The target was a PTS EIIA type-4 domain-containing protein from Lactobacillaceae: MKPNLLLLSHGKMAQEALNSAEMIAGKIENVAVVSMAADDGLSGTIAKIQAAVDPTVPTIALADLLGGTPCNSVVNVAATIPNLHVMAGLNLGMIIDYALSSEQDVDKLMQQLAQTGTQGVQIVKDDELDLDDLDE

The starting design was an 87-residue minibinder: MSLDEIMREAKRILKEQFRELIKGMSPKKRRDALRAYRFLRRLAVRRLRSIREKFRNGEFSYEEASREIDIALRRARRALANLIKLL

Backbone model:
């Protein structure tokens, strides 16, 4: 069974990233979103996370910004939930990668998502690409 | 059919779908589309290689690996069609 995905962000960023990913990949199952409102603070965000997480299912939490309150809140919750694993640096490509994957191993999936997320951050260059170069 | 042959066919099908989707595009638009295709193909190929490894180590039967390749191909084809349409 593929781990659940929990997306977290300041404001609605995570929800909109999910909406964008679904435009491409279609409906994505096993994904929940926690949006931190300006007045939630640490405790309000923790409460939202606790309501969204099934502690009996392996879950990858993917927060917008390392060190931000969404990330810190889910790290706090994960201290008492062994099935909850935390990543930061959410971007669109990571959600698409999750949608296309059937990987069930949490550690392998986290490494896969991290690779996709970092590889998706590029300075756009004027490349000469040929479809035949992709026959590999 | 061997698993390697099924994987090669899956890759071929995805590439041919891409070629059809970009027919009539300008050179500039084809370049943009090719970048999008590279992204999705990389994810698909990584998944196919993972399925093959699970077959080789006994985690998947041939039937399970074949089914997982079919699922991976269907997902990649859907994403490719949507992404190119939305360029």
């Amino acid at each position: 069974m593929k781990p659940n995905l929990l997306l977290l962000s300041h404001g609605k960023m995570a929800q909109e990233a999910l909406n964008s990913a679904e435009m491409i990949a279609g409906k994505i199952e096993n994904v929940a979103v926690v949006s931190m409102a300006a007045d939630d603070g640490l405790s309000g965000t923790i409460a939202k996370i606790q309501a969204a997480v099934d502690p009996t299912v392996p879950t990858i939490a993917l927060a917008d910004l390392l060190g931000g309150t969404p990330c810190n809140s889910v790290v706090n919750v994960a201290a008492t939930i062994p099935n909850l694993h935390v990543m930061a640096g959410l971007n669109l490509g990571m959600i698409i990668d999750y949608a296309l994957s059937s990987e069930q191993d949490v550690d392998k999936l986290m490494q896969q998502l991290a690779q996709t997320g970092t590889q998706g951050v590029q300075i756009v260059k004027d490349d000469e690409l040929d479809l035949d170069d992709l026959d590999e | 059919m061997s698993l390697d042959e099924i994987m090669r066919e899956a890759k071929r099908i995805l590439k041919e779908q891409f070629r059809e989707l970009i027919k009539g595009m300008s050179p500039k638009k084809r370049r943009d589309a090719l970048r999008a295709y590279r992204f999705l193909r990389r994810l698909a190929v990584r998944r196919l290689r993972s399925i093959r490894e699970k077959f080789r180590n006994g985690e998947f039967s041939y039937e399970e690996a074949s089914r997982e390749i079919d699922i991976a191909l269907r997902r990649a084809r859907r994403a490719l069609a949507n992404l190119i349409k939305l360029l």

The site combined a helical surface, including target Met23, Ile24, Ile96 and Leu100, with a polar loop around Ser102 and an acidic, leucine-studded tail ending at Glu136. The binder's first helix lay against the tail, its second ran from the tail across the helical surface, and its third reached target Met23 and Ile24.

All structures, and all judgments of whether binding rose, fell or held steady, were computed rather than measured. Each variant was made from the best design so far, called the parent, and only improvements were carried forward.

## Variant 1: Arg35→Trp

Compared with the parent, Arg35→Trp in the binder's second helix produced equivalent predicted binding. The arginine had hydrogen-bonded to the backbone of target Lys125. Tryptophan instead rested against target Leu129, as did binder Arg38, so the new packing may have offset the lost bond.

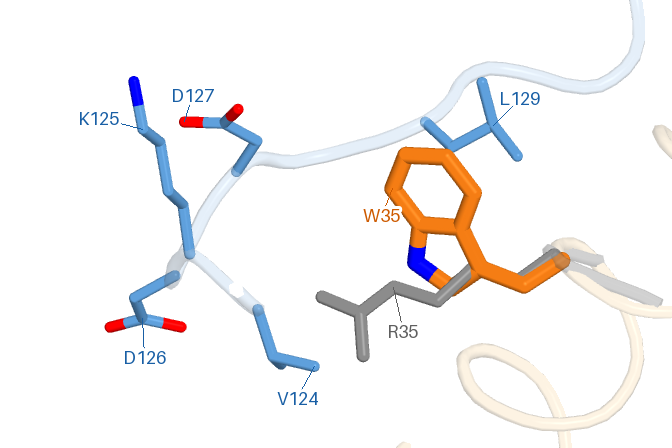
Arg35→Trp near target Lys125 and Leu129, with the old side chain gray, the new one orange and target residues blue. Dashes in these pictures mark polar contacts in a single prediction; only those that persist from model to model count as bonds in the text.

## Variant 2: Lys15→His and Leu43→Tyr

The mutant carrying Lys15→His and Leu43→Tyr was predicted to be strongly affinity-reducing. In the first helix, histidine gave up a salt bridge to target Asp135 for contact with Leu134. In the second, tyrosine lost leucine's packing against target Ile96 and Leu100, keeping Asp97 and adding Thr116. Either loss could have hurt, and this pair alone could not separate them.

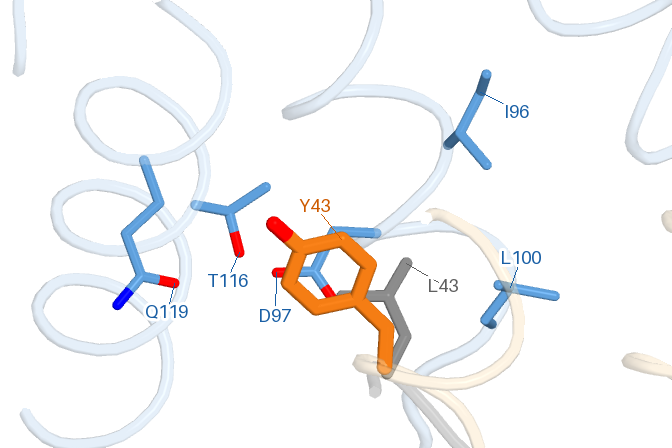
Leu43→Tyr among target Ile96, Asp97, Leu100 and Thr116.

## Variant 3: Arg19→Tyr and Leu86→Lys

Arg19→Tyr with Leu86→Lys was a predicted loss for binding. Binder position 19, in the first helix, shifted from target Leu131 to Leu134 and lost its salt bridge to Asp132. In the third helix, leucine had touched target Met23, whereas lysine found no lasting partner. A charged side chain is a poor match for methionine, though neither substitution was isolated.

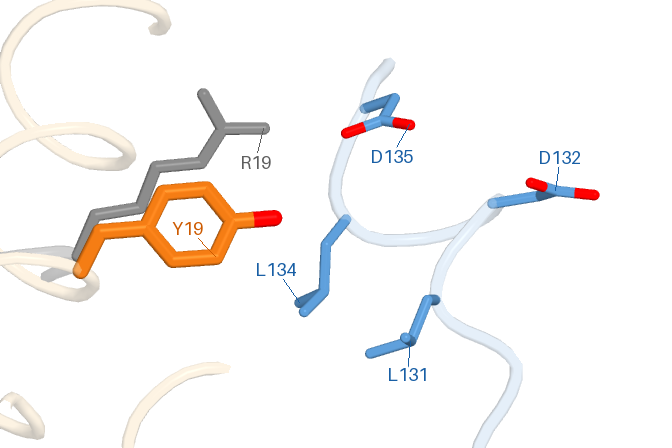
Arg19→Tyr beside target Leu131, Asp132 and Leu134.

## Variant 4: Leu43→Tyr

On its own, Leu43→Tyr produced far looser predicted binding than the parent. Tyrosine again contacted target Asp97 and Thr116, abandoning Ile96 and Leu100. This substitution was therefore enough to cause a drop like that in variant 2. The long, hydroxyl-tipped ring probably could not settle into the hydrophobic patch that accommodated leucine.

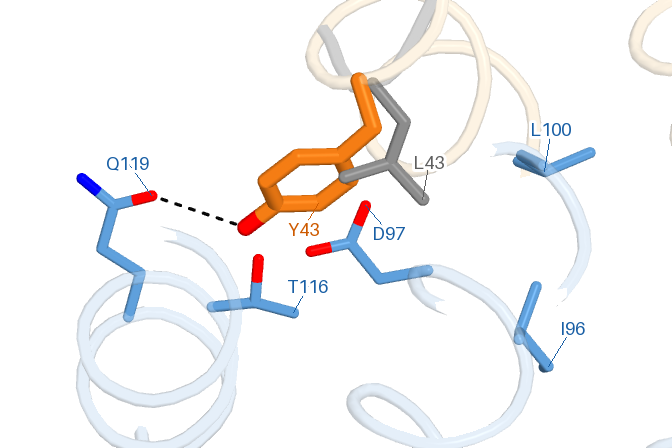
Leu43→Tyr with target Ile96, Asp97, Leu100, Thr116 and Gln119.

## Variant 5: Arg8→Glu

The Arg8→Glu mutant was classed as affinity-neutral in the prediction. Neither side chain at this first-helix position kept in contact with the target, which likely explains why even a charge reversal was tolerated.

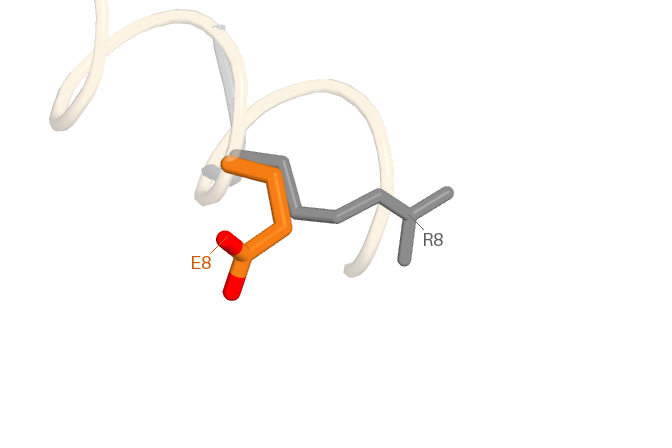
Arg8→Glu, with no target residue near enough to be drawn.

## Variant 6: Arg31→Lys

Arg31→Lys was predicted to be binding-neutral. Early in the binder's second helix, lysine preserved the salt bridge to target Asp126 and added a hydrogen bond to the backbone of Asp127. Both positive side chains suited this acidic stretch, and the extra bond brought no clear benefit.

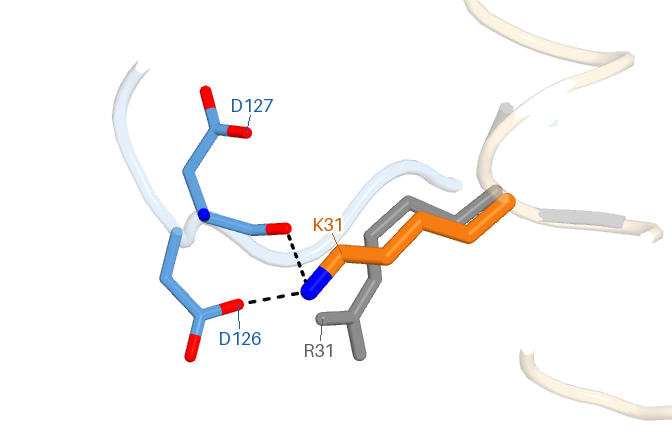
Arg31→Lys beside target Asp126 and Asp127.

## Variant 7: Arg19→Leu

Arg19→Leu left modelled binding level with the parent's. The salt bridge to target Asp132 disappeared, and both the new leucine and binder Phe18 lay against target Leu134 in place of Leu131. Binder Arg41 also picked up contact with target Asp135. The bridge thus seemed dispensable, which cast suspicion on Leu86→Lys in variant 3, although tyrosine at position 19 might have carried its own cost.

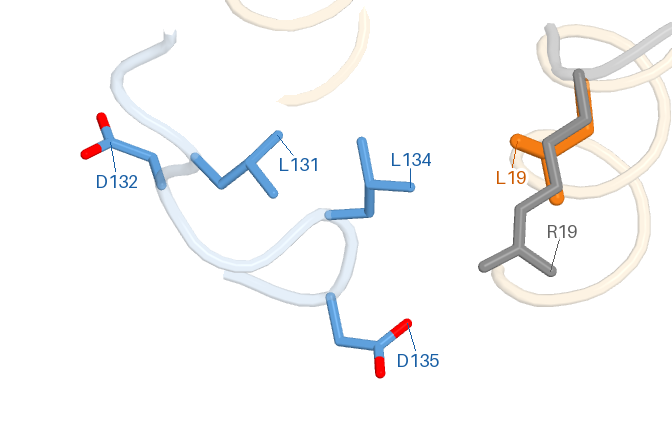
Arg19→Leu near target Leu131, Asp132 and Leu134.

## Variant 8: Arg30→Gln and Lys54→Tyr

The mutant combining Arg30→Gln and Lys54→Tyr was computed to be affinity-enhancing and became the new parent. These positions sat at opposite ends of the second helix. Glutamine leaned on target Leu131, where arginine had made no stable contact. Tyrosine packed against target Glu103 and hydrogen-bonded to it, where lysine had only grazed it.

Along the tail, binder Phe18 and Arg19 gained contact with target Leu134, and binder Tyr37 bonded to its backbone. Phe18 left target Leu131, and Arg19 lost its bridge to target Asp132. A ring offering both surface area and a hydroxyl plausibly suited the loop, but the credit belonged to the pair.

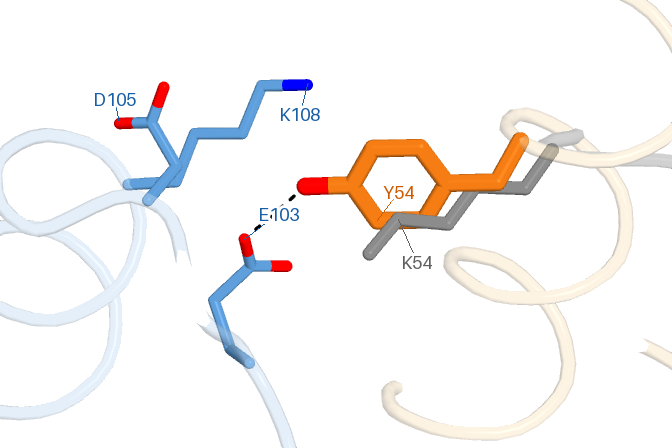
Lys54→Tyr near target Glu103, Asp105 and Lys108.

## Variant 9: Asn82→Leu and Leu86→Phe

Asn82→Leu with Leu86→Phe, both in the third helix, was a large predicted loss for binding. Leucine still touched target Ile24 but could not reproduce asparagine's hydrogen bond to its backbone. Phenylalanine kept the contact with target Met23. The missing bond was a plausible cause, though the bulkier ring may also have fitted poorly.

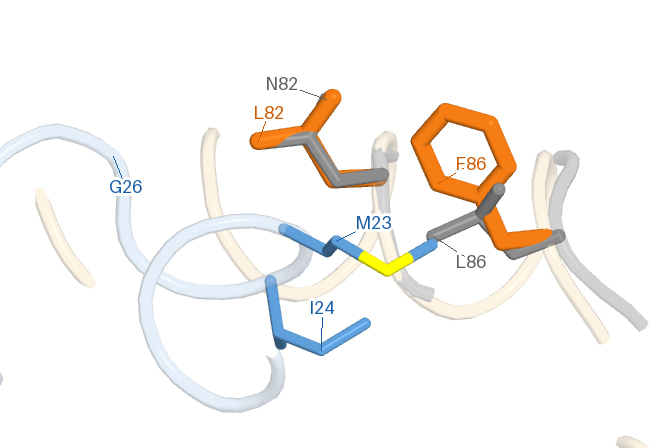
Asn82→Leu and Leu86→Phe beside target Met23, Ile24 and Gly26.

## Variant 10: Arg41→Asn and Lys85→Ala

Together, Arg41→Asn and Lys85→Ala gave predicted binding equivalent to the parent's. From the second helix, arginine had bonded to the backbone of target Leu134 and Asp135 and formed a salt bridge with Asp135. The shorter asparagine kept none of this, while binder position 85 had no regular partner before or after. Other packing along the tail shifted too, suggesting that the tail could settle in several comparable ways.

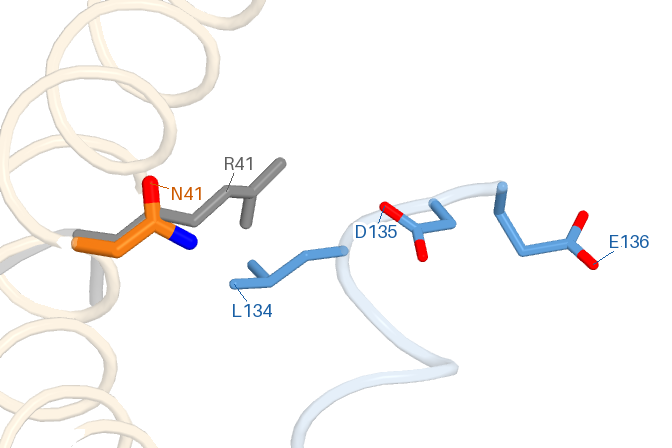
Arg41→Asn near target Leu134, Asp135 and Glu136.

## Variant 11: Arg41→Asn

The single mutant Arg41→Asn was also predicted to be affinity-neutral. Asparagine only brushed target Leu134. Binder Lys15, Phe18 and Arg19 all let go of that leucine, with Lys15 and Phe18 turning to target Leu131 and Lys15 also touching target Asp135. Arginine's extensive bonding apparently contributed little, or was readily replaced.

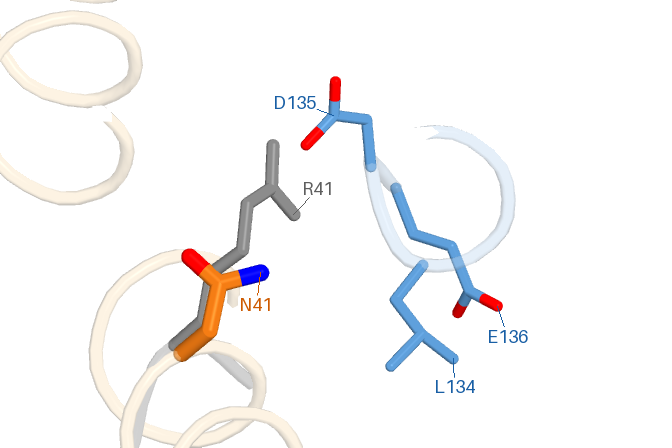
Arg41→Asn alongside target residues Leu134 through Glu136.

## Variant 12: Arg19→Leu and Ala81→Gly

Arg19→Leu with Ala81→Gly was binding-neutral in the model. Leucine took over arginine's packing against target Leu134, and binder position 81 remained without a steady contact. Binder Gln30 lost touch with target Leu131, and binder Arg38 with target Glu136. Glycine tends to weaken helices, but the pair showed no net penalty.

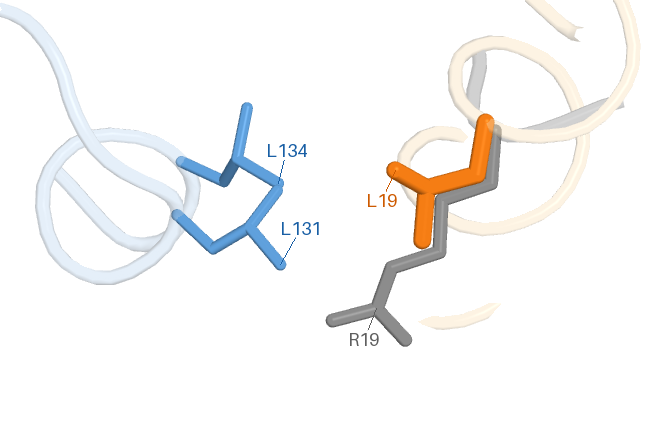
Arg19→Leu with target Leu131 and Leu134.

## Variant 13: Tyr54→Phe and Arg75→Leu

Relative to the parent, Tyr54→Phe and Arg75→Leu produced about the same predicted binding. Without the hydroxyl, phenylalanine lost contact with target Glu103. In the third helix, leucine gave up arginine's hydrogen bonds to target Ser101 and Ser102 and scarcely reached Leu100, but it also removed a positive charge near target Lys2.

Nearby, binder Leu43 exchanged target Thr116 for Ile96, and binder Arg47 bonded to the backbone of target Leu100. Gains and losses may have cancelled, so this did not establish that the hydroxyl was unimportant.

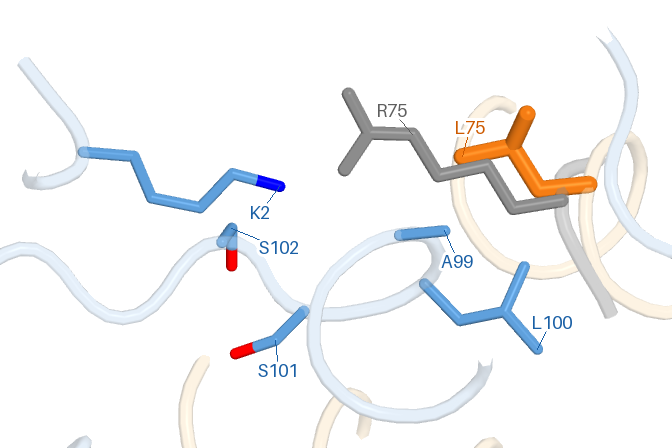
Arg75→Leu near target Lys2, Leu100, Ser101 and Ser102.

## Variant 14: Arg31→Lys

On this parent, the Arg31→Lys mutant was again computed to be affinity-neutral. Arginine had only skimmed target Leu129. Lysine packed against it, formed a salt bridge with target Asp126 and bonded to the backbone of Asp127, while binder Glu68 gained a bond to target Ser102. The richer contacts did not explain the flat result.

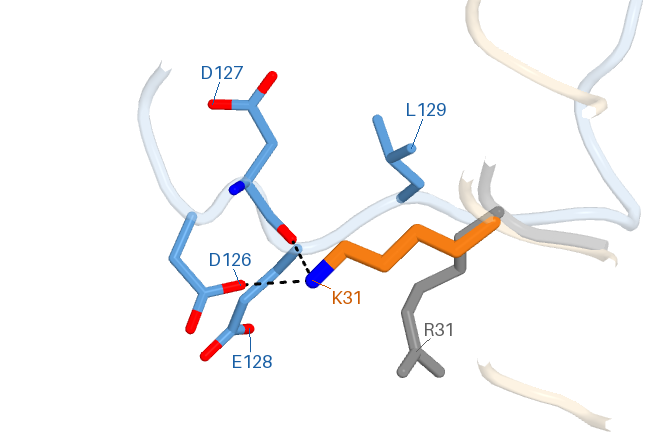
Arg31→Lys among target Asp126, Asp127 and Leu129.

## Variant 15: Arg19→Leu

Arg19→Leu alone was predicted to be binding-neutral. Both side chains rested on target Leu134, suggesting that a hydrocarbon surface sufficed there. Binder Leu34 also reached that leucine, while binder Tyr37 lost its bond to the leucine's backbone and Arg38 parted from target Glu136.

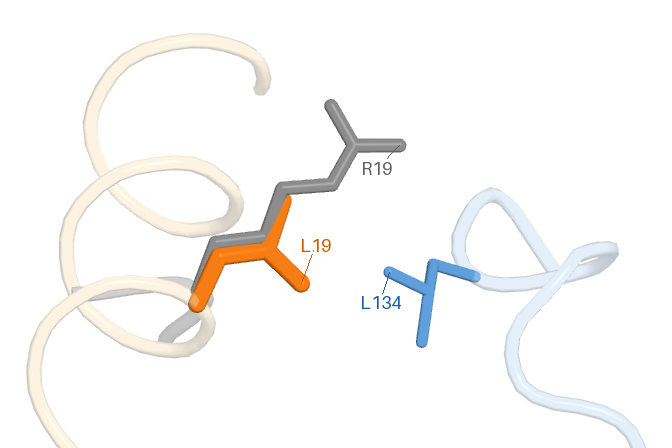
Arg19→Leu beside target Leu134.

## Variant 16: Asn82→Gln

Asn82→Gln produced looser predicted binding than the parent. Glutamine retained the packing on target Ile24, but its hydrogen bond went to the backbone of Met23 instead of Ile24. Because it carries the same amide on a chain one carbon longer, the result suggested that reach and geometry mattered here as well as polarity.

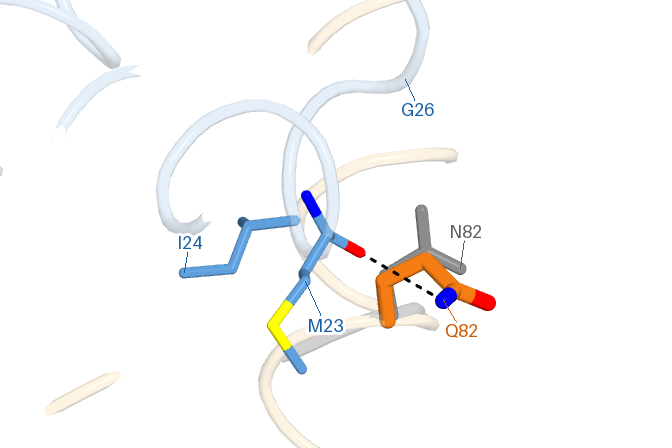
Asn82→Gln near target Met23, Ile24 and Gly26.

## Variant 17: Leu83→Met

The prediction classed the Leu83→Met mutant as affinity-neutral. At this third-helix position, methionine lay against target Ile24 just as leucine had. A flexible hydrophobic side chain of similar size appeared to do the same job.

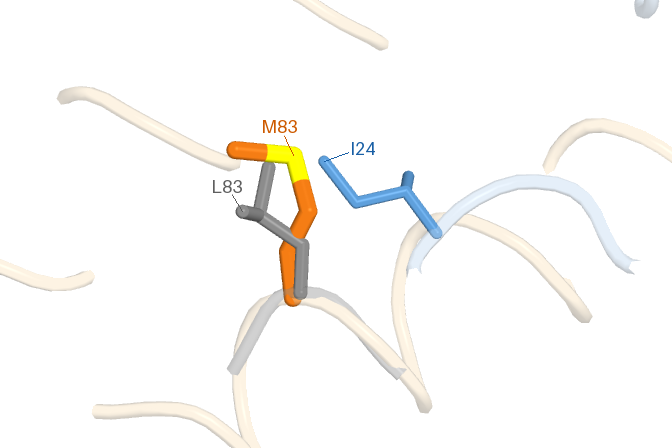
Leu83→Met beside target Ile24.

## Variant 18: Arg47→Asp

Arg47→Asp was a large predicted gain for binding, and this variant became the parent. In the second helix, arginine had simply rested against target Ser102. Aspartate packed against target Ser101 and Ser102 and hydrogen-bonded to both the backbone and side chain of Ser102.

Around it, binder Ile51 reached target Ser102, binder Tyr54 bonded to the backbone of target Gln104, and binder Leu43 regained target Ile96. Binder Arg75 gave up its bond to target Ser102. Adding negative charge against an acidic target might seem unpromising, but the immediate partners were serines. A short carboxylate readily accepts hydrogen bonds from hydroxyls and backbone amides, and it probably let the loop sit closer.

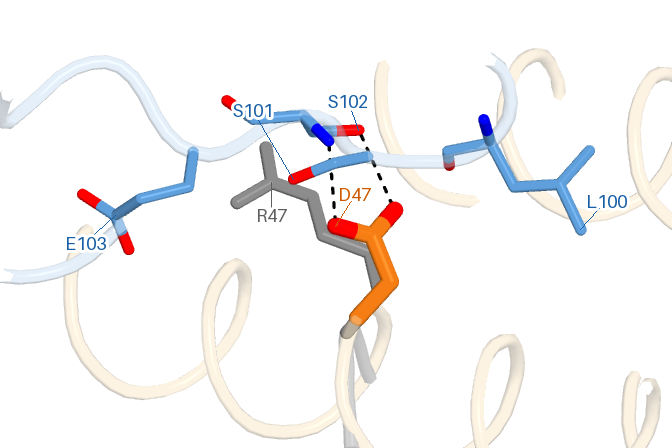
Arg47→Asp with target Leu100, Ser101, Ser102 and Glu103.

## Variant 19: Arg31→Lys

Compared with the new parent, Arg31→Lys produced equivalent predicted binding. Lysine turned a glancing contact with target Leu129 into fuller packing. As on the earlier parents, the two positive side chains seemed interchangeable.

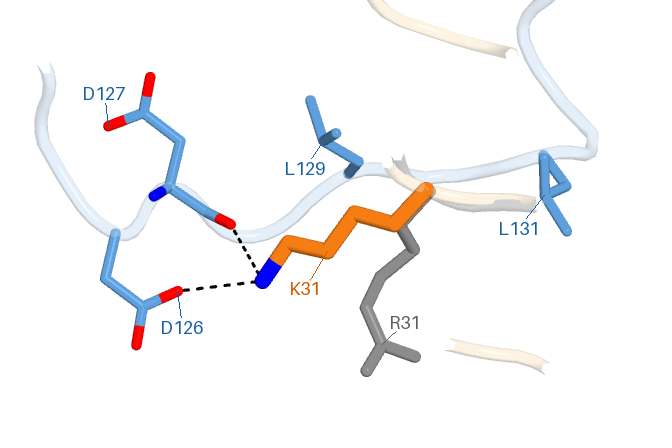
Arg31→Lys near target Asp126, Asp127, Leu129 and Leu131.

## The final design and what the target wanted

The best design was variant 18, which carried Arg30→Gln, Arg47→Asp and Lys54→Tyr and was predicted to bind far better than the start, with a confidently modelled interface.

Its sequence was: MSLDEIMREAKRILKEQFRELIKGMSPKKQRDALRAYRFLRRLAVRDLRSIREYFRNGEFSYEEASREIDIALRRARRALANLIKLL

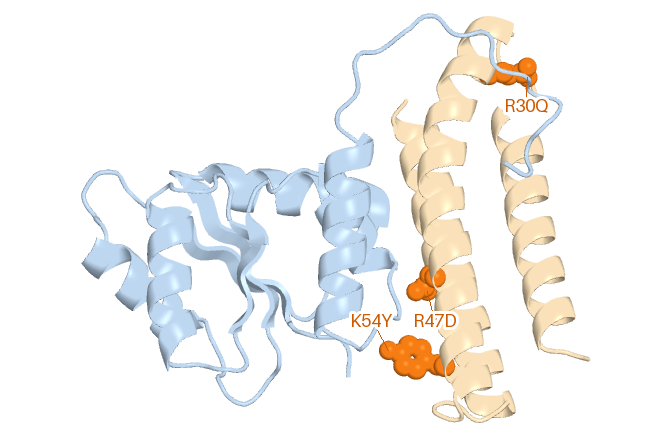
The final complex, with the target pale blue, the binder pale orange and side chains that differ from the start as orange spheres.

The predictions favored a close fit to the target's helical surface and serine loop. The clearest preferences in the binder were leucine at 43 against target Ile96 and Leu100, a short hydrogen-bond acceptor, aspartate, at 47 facing target Ser102, and asparagine at 82 reaching the backbone of target Ile24. Binder Tyr54 and Gln30 were favored as a pair. Leucine or methionine served at 83, and leucine remained the safest choice at 86. Binder Phe39 against target Ile96 and binder Arg46 against target Asp97 also belonged to the interface, but were never varied.

The predictions disfavored tyrosine at 43 and glutamine at 82, along with the pairs Asn82→Leu with Leu86→Phe and Arg19→Tyr with Leu86→Lys. Along the target's acidic tail, salt bridges and hydrogen bonds often came and went with little predicted effect, so they appeared to offer less than side chains of the right length and chemistry at the helices and loop.